The binder covers a patch of strands and loops on a cation transporter from Oceanospirillales, whose sequence here may represent a single domain. The strands offer hydrophobic side chains and backbone groups available for hydrogen bonding, while the loops add a mix of charged, polar and aromatic residues. Facing them is a helical minibinder of 70 residues, which engages mainly through its second and third helices.

Target sequence: MNRLEISALEAMTHIDKVTVHSLERMIYQVTLQLDGTTVMLTDAQGKPARFNHTDQIRELLHNARIEKAVMLLPTTFDEMIGRPALTEKTNCEILLGWK

Starting binder: DENEYDDKMKRILIKRIEKLIKLAEKKGLEEYIKTLKKLLRMLKSGMGKAYLFNIKDAIEEIEDQIKNAQ

Co-folded model of the target and the binder:
Amino acid sequence: MNRLEISALEAMTHIDKVTVHSLERMIYQVTLQLDGTTVMLTDAQGKPARFNHTDQIRELLHNARIEKAVMLLPTTFDEMIGRPALTEKTNCEILLGWK
Amino acid sequence: DENEYDDKMKRILIKRIEKLIKLAEKKGLEEYIKTLKKLLRMLKSGMGKAYLFNIKDAIEEIEDQIKNAQ
């Protein structure tokens, strides 16, 4: 729902949290937490921006102070076929050293 | 072929994670050990090839952090 076009990042000086969402085959999408609001980064057409490497995202955010940056990877995949689902689902969060 | 490349990269990353786990254990870095073990399980699972390069990027970031940790 809430969206932020990449072009708006130039004016941004502080970001509470950057979340880099891993999609398959080298694709990342990004959400930002800004003063308690979560926004999806979009391209100029309003579609979720897609990146192929975390360095691309770091470059876009180089002017902002980032309080926390994480990459998310899915870690619970066993529930698709024939196994009891765990009641707890966790993604793997990797701290990114972006400061 | 692409499948052969992916299989070779998977084996390389497994060895790299295993070495990093040992380094993290030597330094007493419990949270990095937990994260590396999750990545290793993911890499060995059916998801491993789908997220192969994402896992590679994560390993590189974690390696830098472990090497800089005191």
């Amino acid at each position: 729902m809430n969206r932020l076009e990449i072009s708006a990042l130039e004016a941004m000086t502080h970001i509470d949290k950057v979340t880099v969402h891993s999609l398959e085959r080298m694709i990342y999408q990004v959400t930002l937490q800004l003063d308690g609001t979560t926004v999806m980064l979009t391209d100029a057409q309003g579609k979720p921006a897609r990146f192929n490497h975390t360095d691309q995202i770091r470059e876009l955010l180089h002017n902002a102070r980032i309080e926390k940056a994480v990459m998310l990877l899915p870690t619970t995949f066993d529930e698709m076929i024939g196994r009891p689902a765990l009641t707890e689902k966790t993604n793997c969060e990797i701290l990114l050293g972006w400061k | 072929d692409e499948n052969e490349y992916d299989d070779k990269m998977k084996r390389i990353l497994i060895k790299r994670i295993e070495k990093l786990i040992k380094l993290a254990e030597k330094k007493g870095l419990e949270e990095y050990i937990k994260t590396l073990k999750k990545l290793l399980r993911m890499l060995k699972s059916g998801m491993g090839k789908a997220y192969l390069f994402n896992i590679k990027d994560a390993i590189e970031e974690i390696e830098d952090q472990i090497k800089n940790a005191q």

All structures and binding effects described here are computed, not measured. Each variant is made from the best design so far, called the parent, and compared with it. Substitutions always refer to the binder.

## Variant 1: position 53

Q: What does F53D do in helix 3?

A: Predicted binding is about the same, so the parent stays. Aspartate rests against the target's Met26 as phenylalanine does, suggesting that the ring is dispensable. Elsewhere, helix 2 gains contacts while helix 3 loses some.

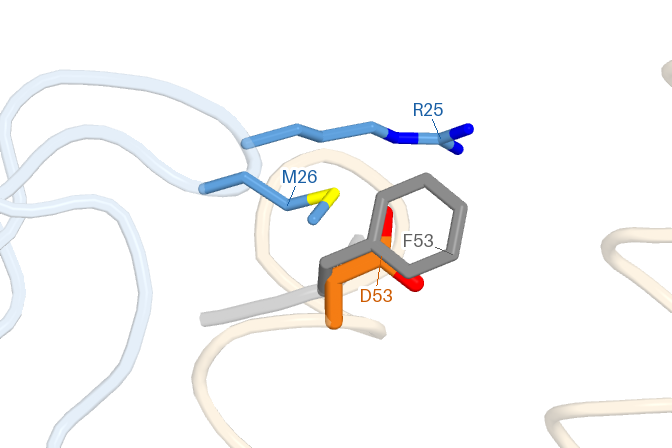
F53D beside target Arg25 and Met26, with the old side chain gray, the new one orange and target residues blue. In every panel, a dashed line is a polar contact in that particular model; some don't hold up in repeat predictions, and the text doesn't count them.

## Variant 2: position 42

Q: How does M42L fare in helix 2?

A: It is predicted to strengthen binding, and this variant becomes the parent. Both side chains lie against the target's Leu73 and Pro74, and binder Phe53 now also meets target Arg25. The less flexible leucine may suit this hydrophobic spot, though the contacts explain little.

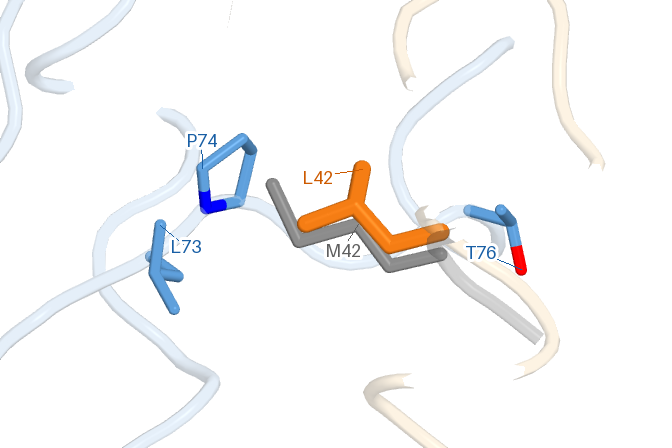
M42L with target Leu73, Pro74 and Thr76.

## Variant 3: positions 6, 45 and 58

Q: What follows from D6Y+S45K+A58K, one in each helix?

A: The design is far less likely to bind, by the model, and cannot be placed reliably. In the parent, Asp6 forms a salt bridge with target Arg25, Ser45 grazes target Thr76, and Ala58 nestles against target Met71 and Ile94. Lysine may crowd that last site, but its effect is not isolated.

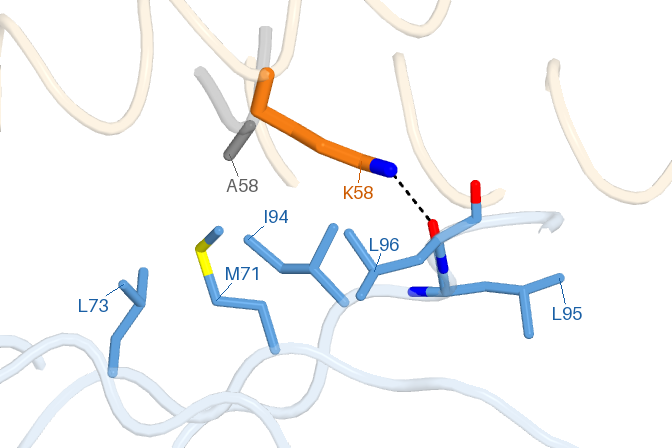
A58K among target Met71, Leu73 and Ile94 to Leu96.

## Variant 4: positions 2, 53 and 57

Q: What about E2Y+F53W+D57K, in helices 1 and 3?

A: Predicted binding is much weaker. Binder positions 2 and 6 lose their salt bridges to target Arg25, while Trp53 still meets target Met26. Lys57 gives up aspartate's hydrogen bonds to target Tyr28 and His53, plausibly because lysine cannot act as an acceptor.

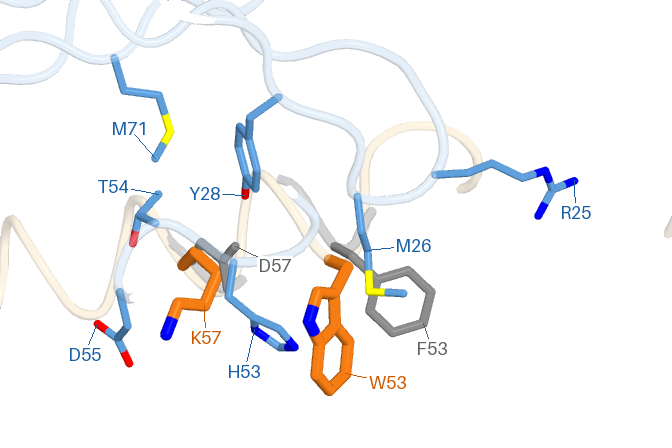
D57K and F53W near target Arg25, Met26, Tyr28 and His53.

## Variant 5: position 51

Q: What does Y51R change in helix 3?

A: The modelled interaction gets much weaker. Tyrosine spans the target's Ser22, Leu23, Glu24, Leu73 and Pro74, whereas arginine only hydrogen-bonds to the Leu23 backbone. The binder shifts, and its Leu42 loses its partners. A flexible, charged chain seems a poor replacement for the broad ring.

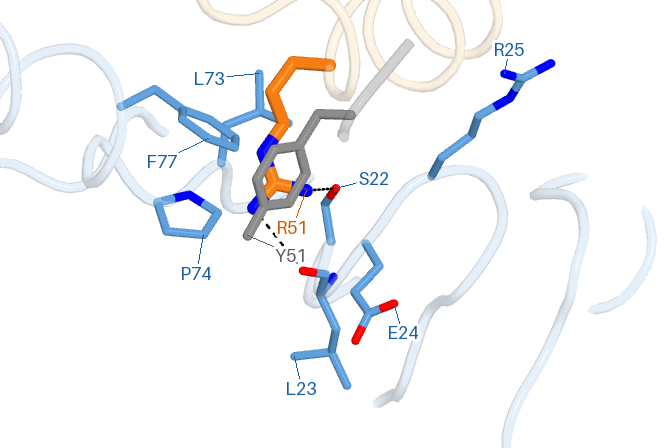
Y51R with target Ser22 to Arg25, Leu73 and Pro74.

## Variant 6: position 47

Q: What is the effect of M47E in helix 3?

A: Predicted binding hardly moves, and the substitution is not kept. Methionine's contacts with target Pro74 and Lys89 give way to hydrogen bonds with the target loop at Thr76 and Phe77. However, the binder shifts and its Leu42 leaves target Leu73 and Pro74, perhaps cancelling the gain.

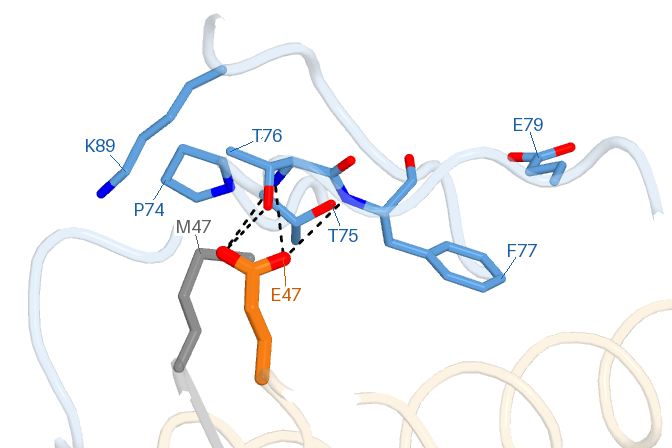
M47E beside target Pro74 to Phe77 and Lys89.

## Variant 7: positions 47, 53 and 54

Q: How does helix 3 take M47V+F53Q+N54M?

A: The set is expected to hurt badly, and no dependable bound arrangement emerges. The parent's Met47 touches target Pro74 and Lys89, its Phe53 target Arg25 and Met26, and its Asn54 target Ser22 and Tyr28. With all three altered, the cause stays unresolved.

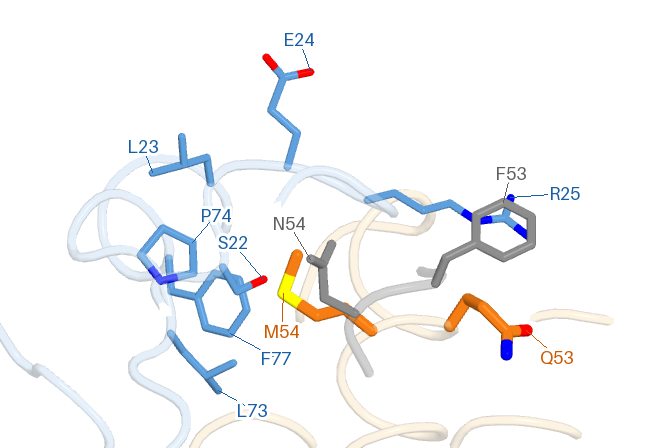
N54M and F53Q with target Ser22 to Arg25, Leu73 and Pro74.

## Variant 8: positions 61, 63 and 65

Q: What happens with E61N+E63K+Q65A, near the end of helix 3?

A: Predicted binding is much stronger, making this the new parent. Asn61 keeps glutamate's contact with target Leu96 and trades a hydrogen bond to the target's Gly97 backbone for bonds to its Thr54 and Trp98. An amide can both donate and accept, which may suit that site.

Ala65 sits against target Gly97, giving up glutamine's bond to the target's Leu95 backbone. Position 63 makes no lasting contact either way. Binder Tyr32 and Thr35 also reach target Leu95, while binder Leu42 leaves target Leu73 and Pro74. The credit belongs to the set.

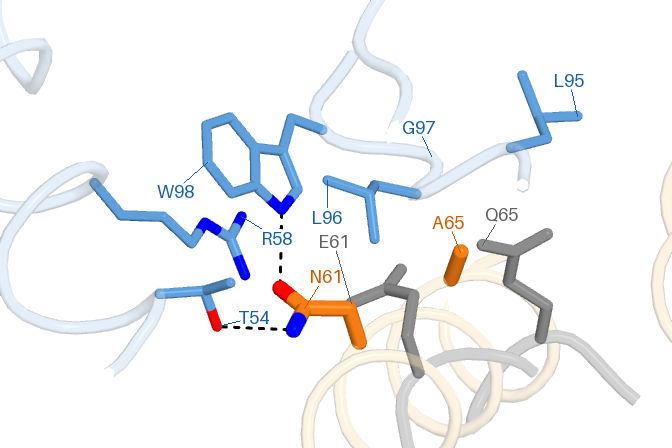
E61N and Q65A near target Thr54 and Leu95 to Trp98.

## Variant 9: positions 49, 52 and 62

Q: Does K49E+L52F+I62A matter in helix 3?

A: Little change in binding is predicted, and the parent stands. Positions 49 and 52 lose only faint contact with target Arg25, and Ala62 still skims target Leu95 and Leu96. These side chains appear peripheral.

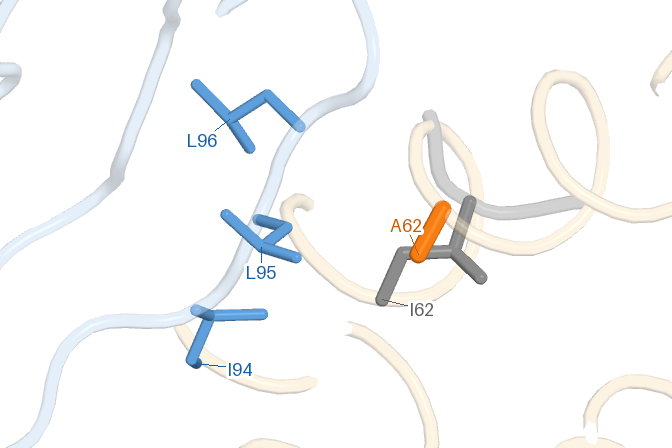
I62A beside target Ile94, Leu95 and Leu96.

## Variant 10: positions 32, 35 and 50

Q: What comes of Y32M+T35L+A50D, in helices 2 and 3?

A: The combination is predicted to weaken binding. Met32 loses the tyrosine's contacts with target Leu95 and Gly97. Leu35 keeps threonine's partners, target Ile94 and Leu95, and position 50 still just brushes target Arg25. The missing ring is therefore a plausible, unproven cause.

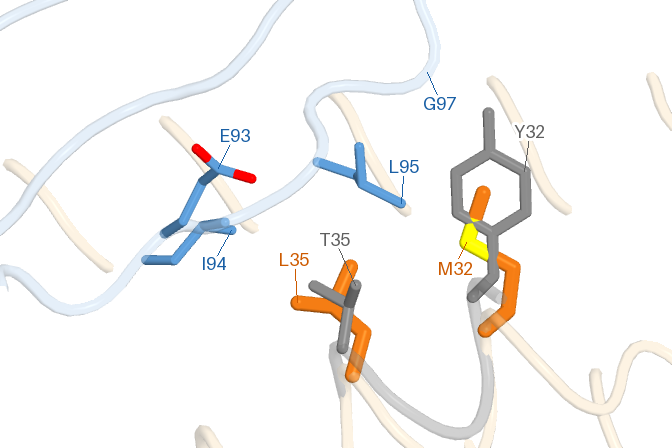
T35L and Y32M with target Glu93, Ile94, Leu95 and Gly97.

## Variant 11: positions 49, 62 and 65

Q: And K49L+I62E+A65G, all in helix 3?

A: By the model, binding is far less likely. Leu49 loses a faint contact with target Arg25, Glu62 presses a charge against the target's hydrophobic Leu95, and Gly65 hardly reaches target Gly97. Glycine also tends to destabilize helices, so several penalties may combine.

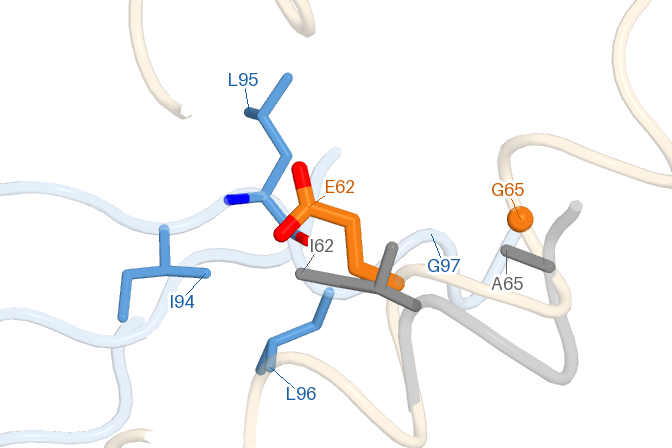
I62E and A65G along target Ile94 to Gly97.

## Variant 12: position 58

Q: What does A58F do in helix 3?

A: It is expected to hurt greatly. Alanine's methyl group fits against target Met71, but with phenylalanine the binder has no trustworthy placement. The space is probably too tight for a ring.

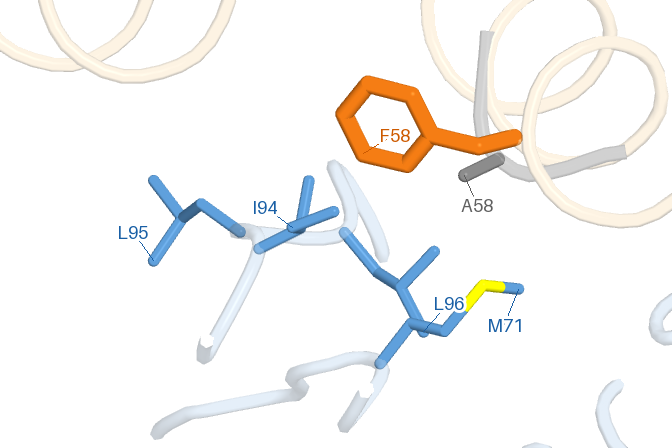
A58F with target Met71 and Ile94 to Leu96.

## Variant 13: positions 38, 50 and 62

Q: How does K38R+A50V+I62L fare, across helices 2 and 3?

A: The modelled interaction is about as strong, so the parent remains. Arg38 loses lysine's salt bridge to target Asp78 but still touches target Cys92 and bonds to the target's Glu93 backbone, a job either long, basic chain can apparently do. Val50 and Leu62 stay marginal.

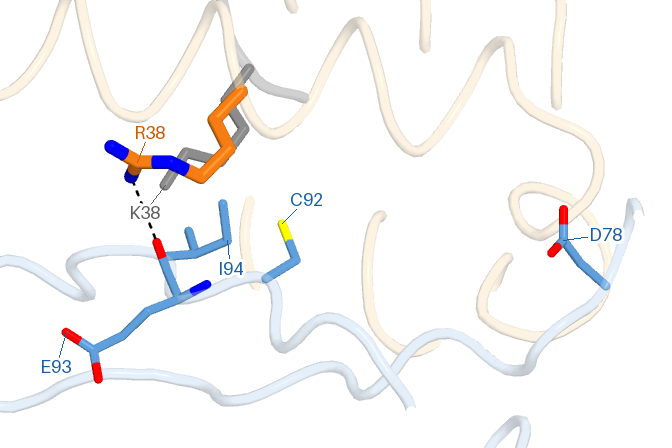
K38R near target Asp78 and Cys92 to Ile94.

## Variant 14: positions 38, 57 and 65

Q: What results from K38F+D57Q+A65S, in the same helices?

A: Predicted binding is far weaker. Phe38 meets target Phe77 but forfeits both the salt bridge to target Asp78 and the bond to the target's Glu93 backbone. Gln57 retains bonds to target Tyr28 and the Thr54 backbone, losing the one to that threonine's side chain. Ser65 adds a bond to the target's Gly97 backbone. Removing the charges at 38 and 57 may be the cost.

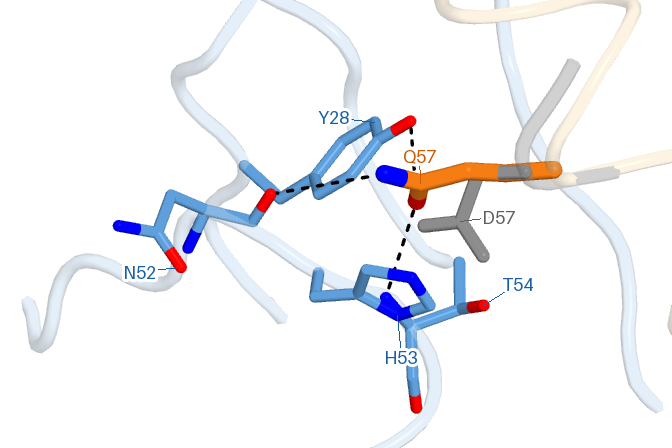
D57Q with target Tyr28, Asn52, His53 and Thr54.

## Variant 15: position 41

Q: What does R41L bring to helix 2?

A: It is expected neither to help nor to hurt, and is not retained. Arginine only grazes target Met80, while leucine leans on target Phe77. Binder Asn54 loses a bond to the target's Met26 backbone, possibly offsetting that hydrophobic contact.

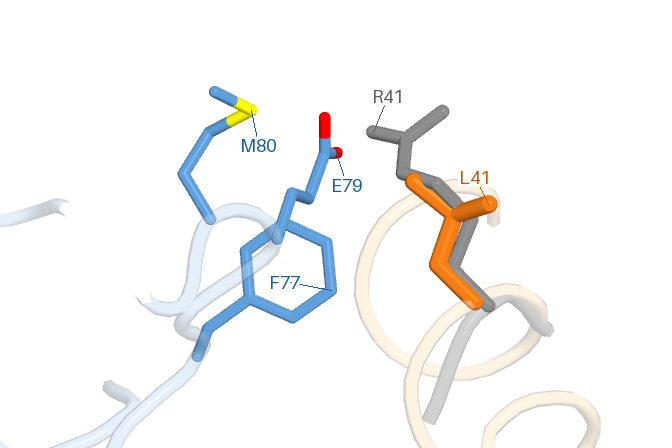
R41L beside target Phe77, Glu79 and Met80.

## Variant 16: position 57

Q: How does helix 3 respond to D57Y?

A: The modelled interaction gets weaker. Tyrosine lies against the target's Tyr28, His53 and Thr54, but aspartate's hydrogen bonds to Tyr28 and Thr54 disappear. This site seems to prefer a compact acceptor to extra surface.

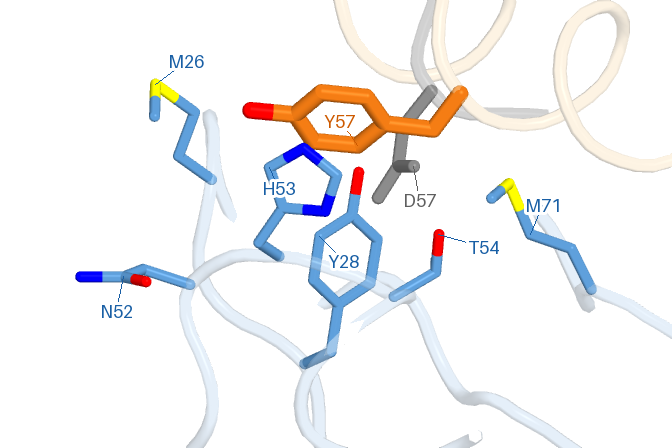
D57Y near target Tyr28, His53 and Thr54.

## Variant 17: position 41 again

Q: What about R41Y in helix 2?

A: Predicted binding is essentially unchanged, as is the parent. Like leucine, tyrosine swaps a light touch on target Met80 for contact with target Phe77, and binder Asn54 again loses its bond to target Met26. The position appears tolerant.

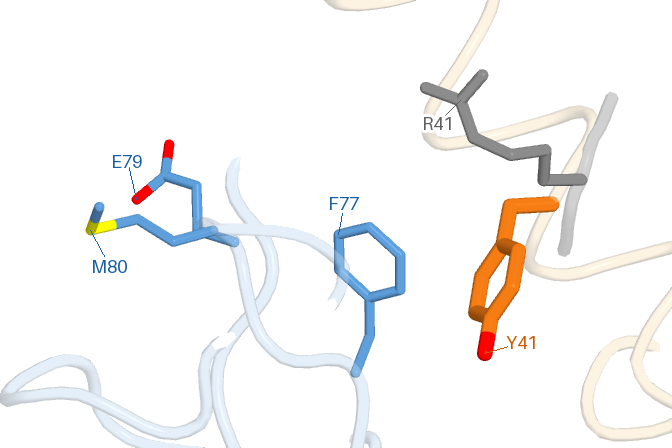
R41Y beside target Phe77, Glu79 and Met80.

## Variant 18: position 58 again

Q: What is the effect of A58N in helix 3?

A: It is predicted to weaken binding sharply. Asparagine keeps the contact with target Met71 and even adds a bond to the target's Leu95 backbone. Yet binder Tyr51 loses target Glu24, and binder Asn54 its bond to target Met26. Crowding would fit the results with lysine and phenylalanine too.

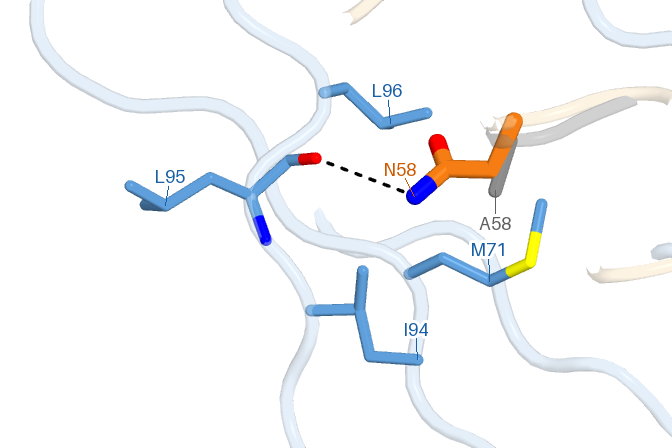
A58N with target Met71 and Ile94 to Leu96.

## Variant 19: positions 35, 47 and 53

Q: What happens with T35S+M47E+F53D, in helices 2 and 3?

A: Predicted binding is stronger, and all three are kept. Ser35 stays against target Ile94 and bonds to the target's Leu95 backbone. Glu47 exchanges methionine's contact with target Met80 for hydrogen bonds to target Thr75 and Thr76. Asp53 keeps phenylalanine's partners, target Arg25 and Met26, and adds a salt bridge to the arginine. Binder Leu42 regains target Leu73.

M47E and F53D each change little alone in earlier parents, so the gain could reflect T35S, the combination or the newer background.

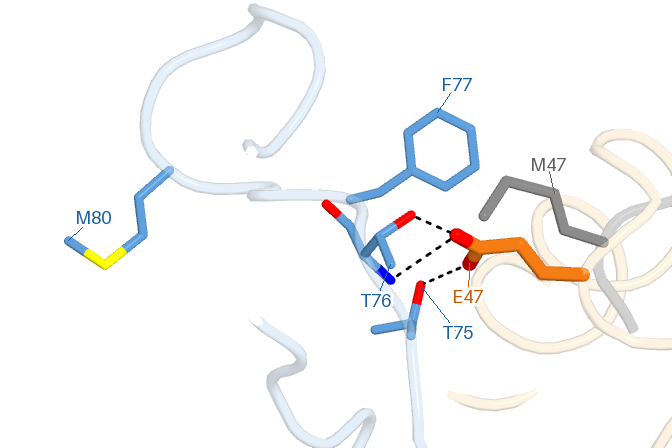
M47E with target Thr75, Thr76, Phe77 and Met80.

## What this target wants

Variant 19 is the best design overall, carrying T35S+M42L+M47E+F53D+E61N+E63K+Q65A. Its interface is modelled with confidence, and its predicted binding is much stronger than the starting design's.

Final binder: DENEYDDKMKRILIKRIEKLIKLAEKKGLEEYIKSLKKLLRLLKSGEGKAYLDNIKDAIENIKDAIKNAQ

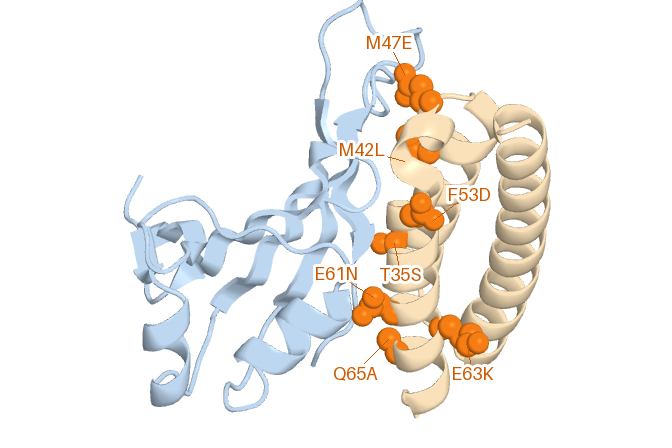
The final complex, with the target pale blue, the binder pale orange and side chains that differ from the start as orange spheres.

The predictions favor a close fit along helix 3. Single substitutions give the clearest evidence: the binder's Tyr51 spreads a ring between the target's Ser22 and Pro74, its Asp57 offers a short acceptor to target Tyr28 and Thr54, and its Ala58 stays small against target Met71. On helix 2, leucine is favored over methionine at 42, beside target Leu73.

Grouped substitutions suggest, less firmly, polar side chains matched to the surrounding surface. These are Glu47 for target Thr75 and Thr76, Asp53 for target Arg25, and Asn61 for target Thr54 and Trp98. Along the target's stretch from Cys92 to Gly97, the favored binder has a ring at 32, a small hydroxyl side chain at 35, a basic residue at 38 and alanine at 65.

Binder position 41 tolerates variety, and 49 and 52 appear to as well. The predictions argue against enlarging Ala58, replacing Tyr51 with arginine or giving up the carboxylate at 57, and more tentatively against a charge at 62 or glycine at 65.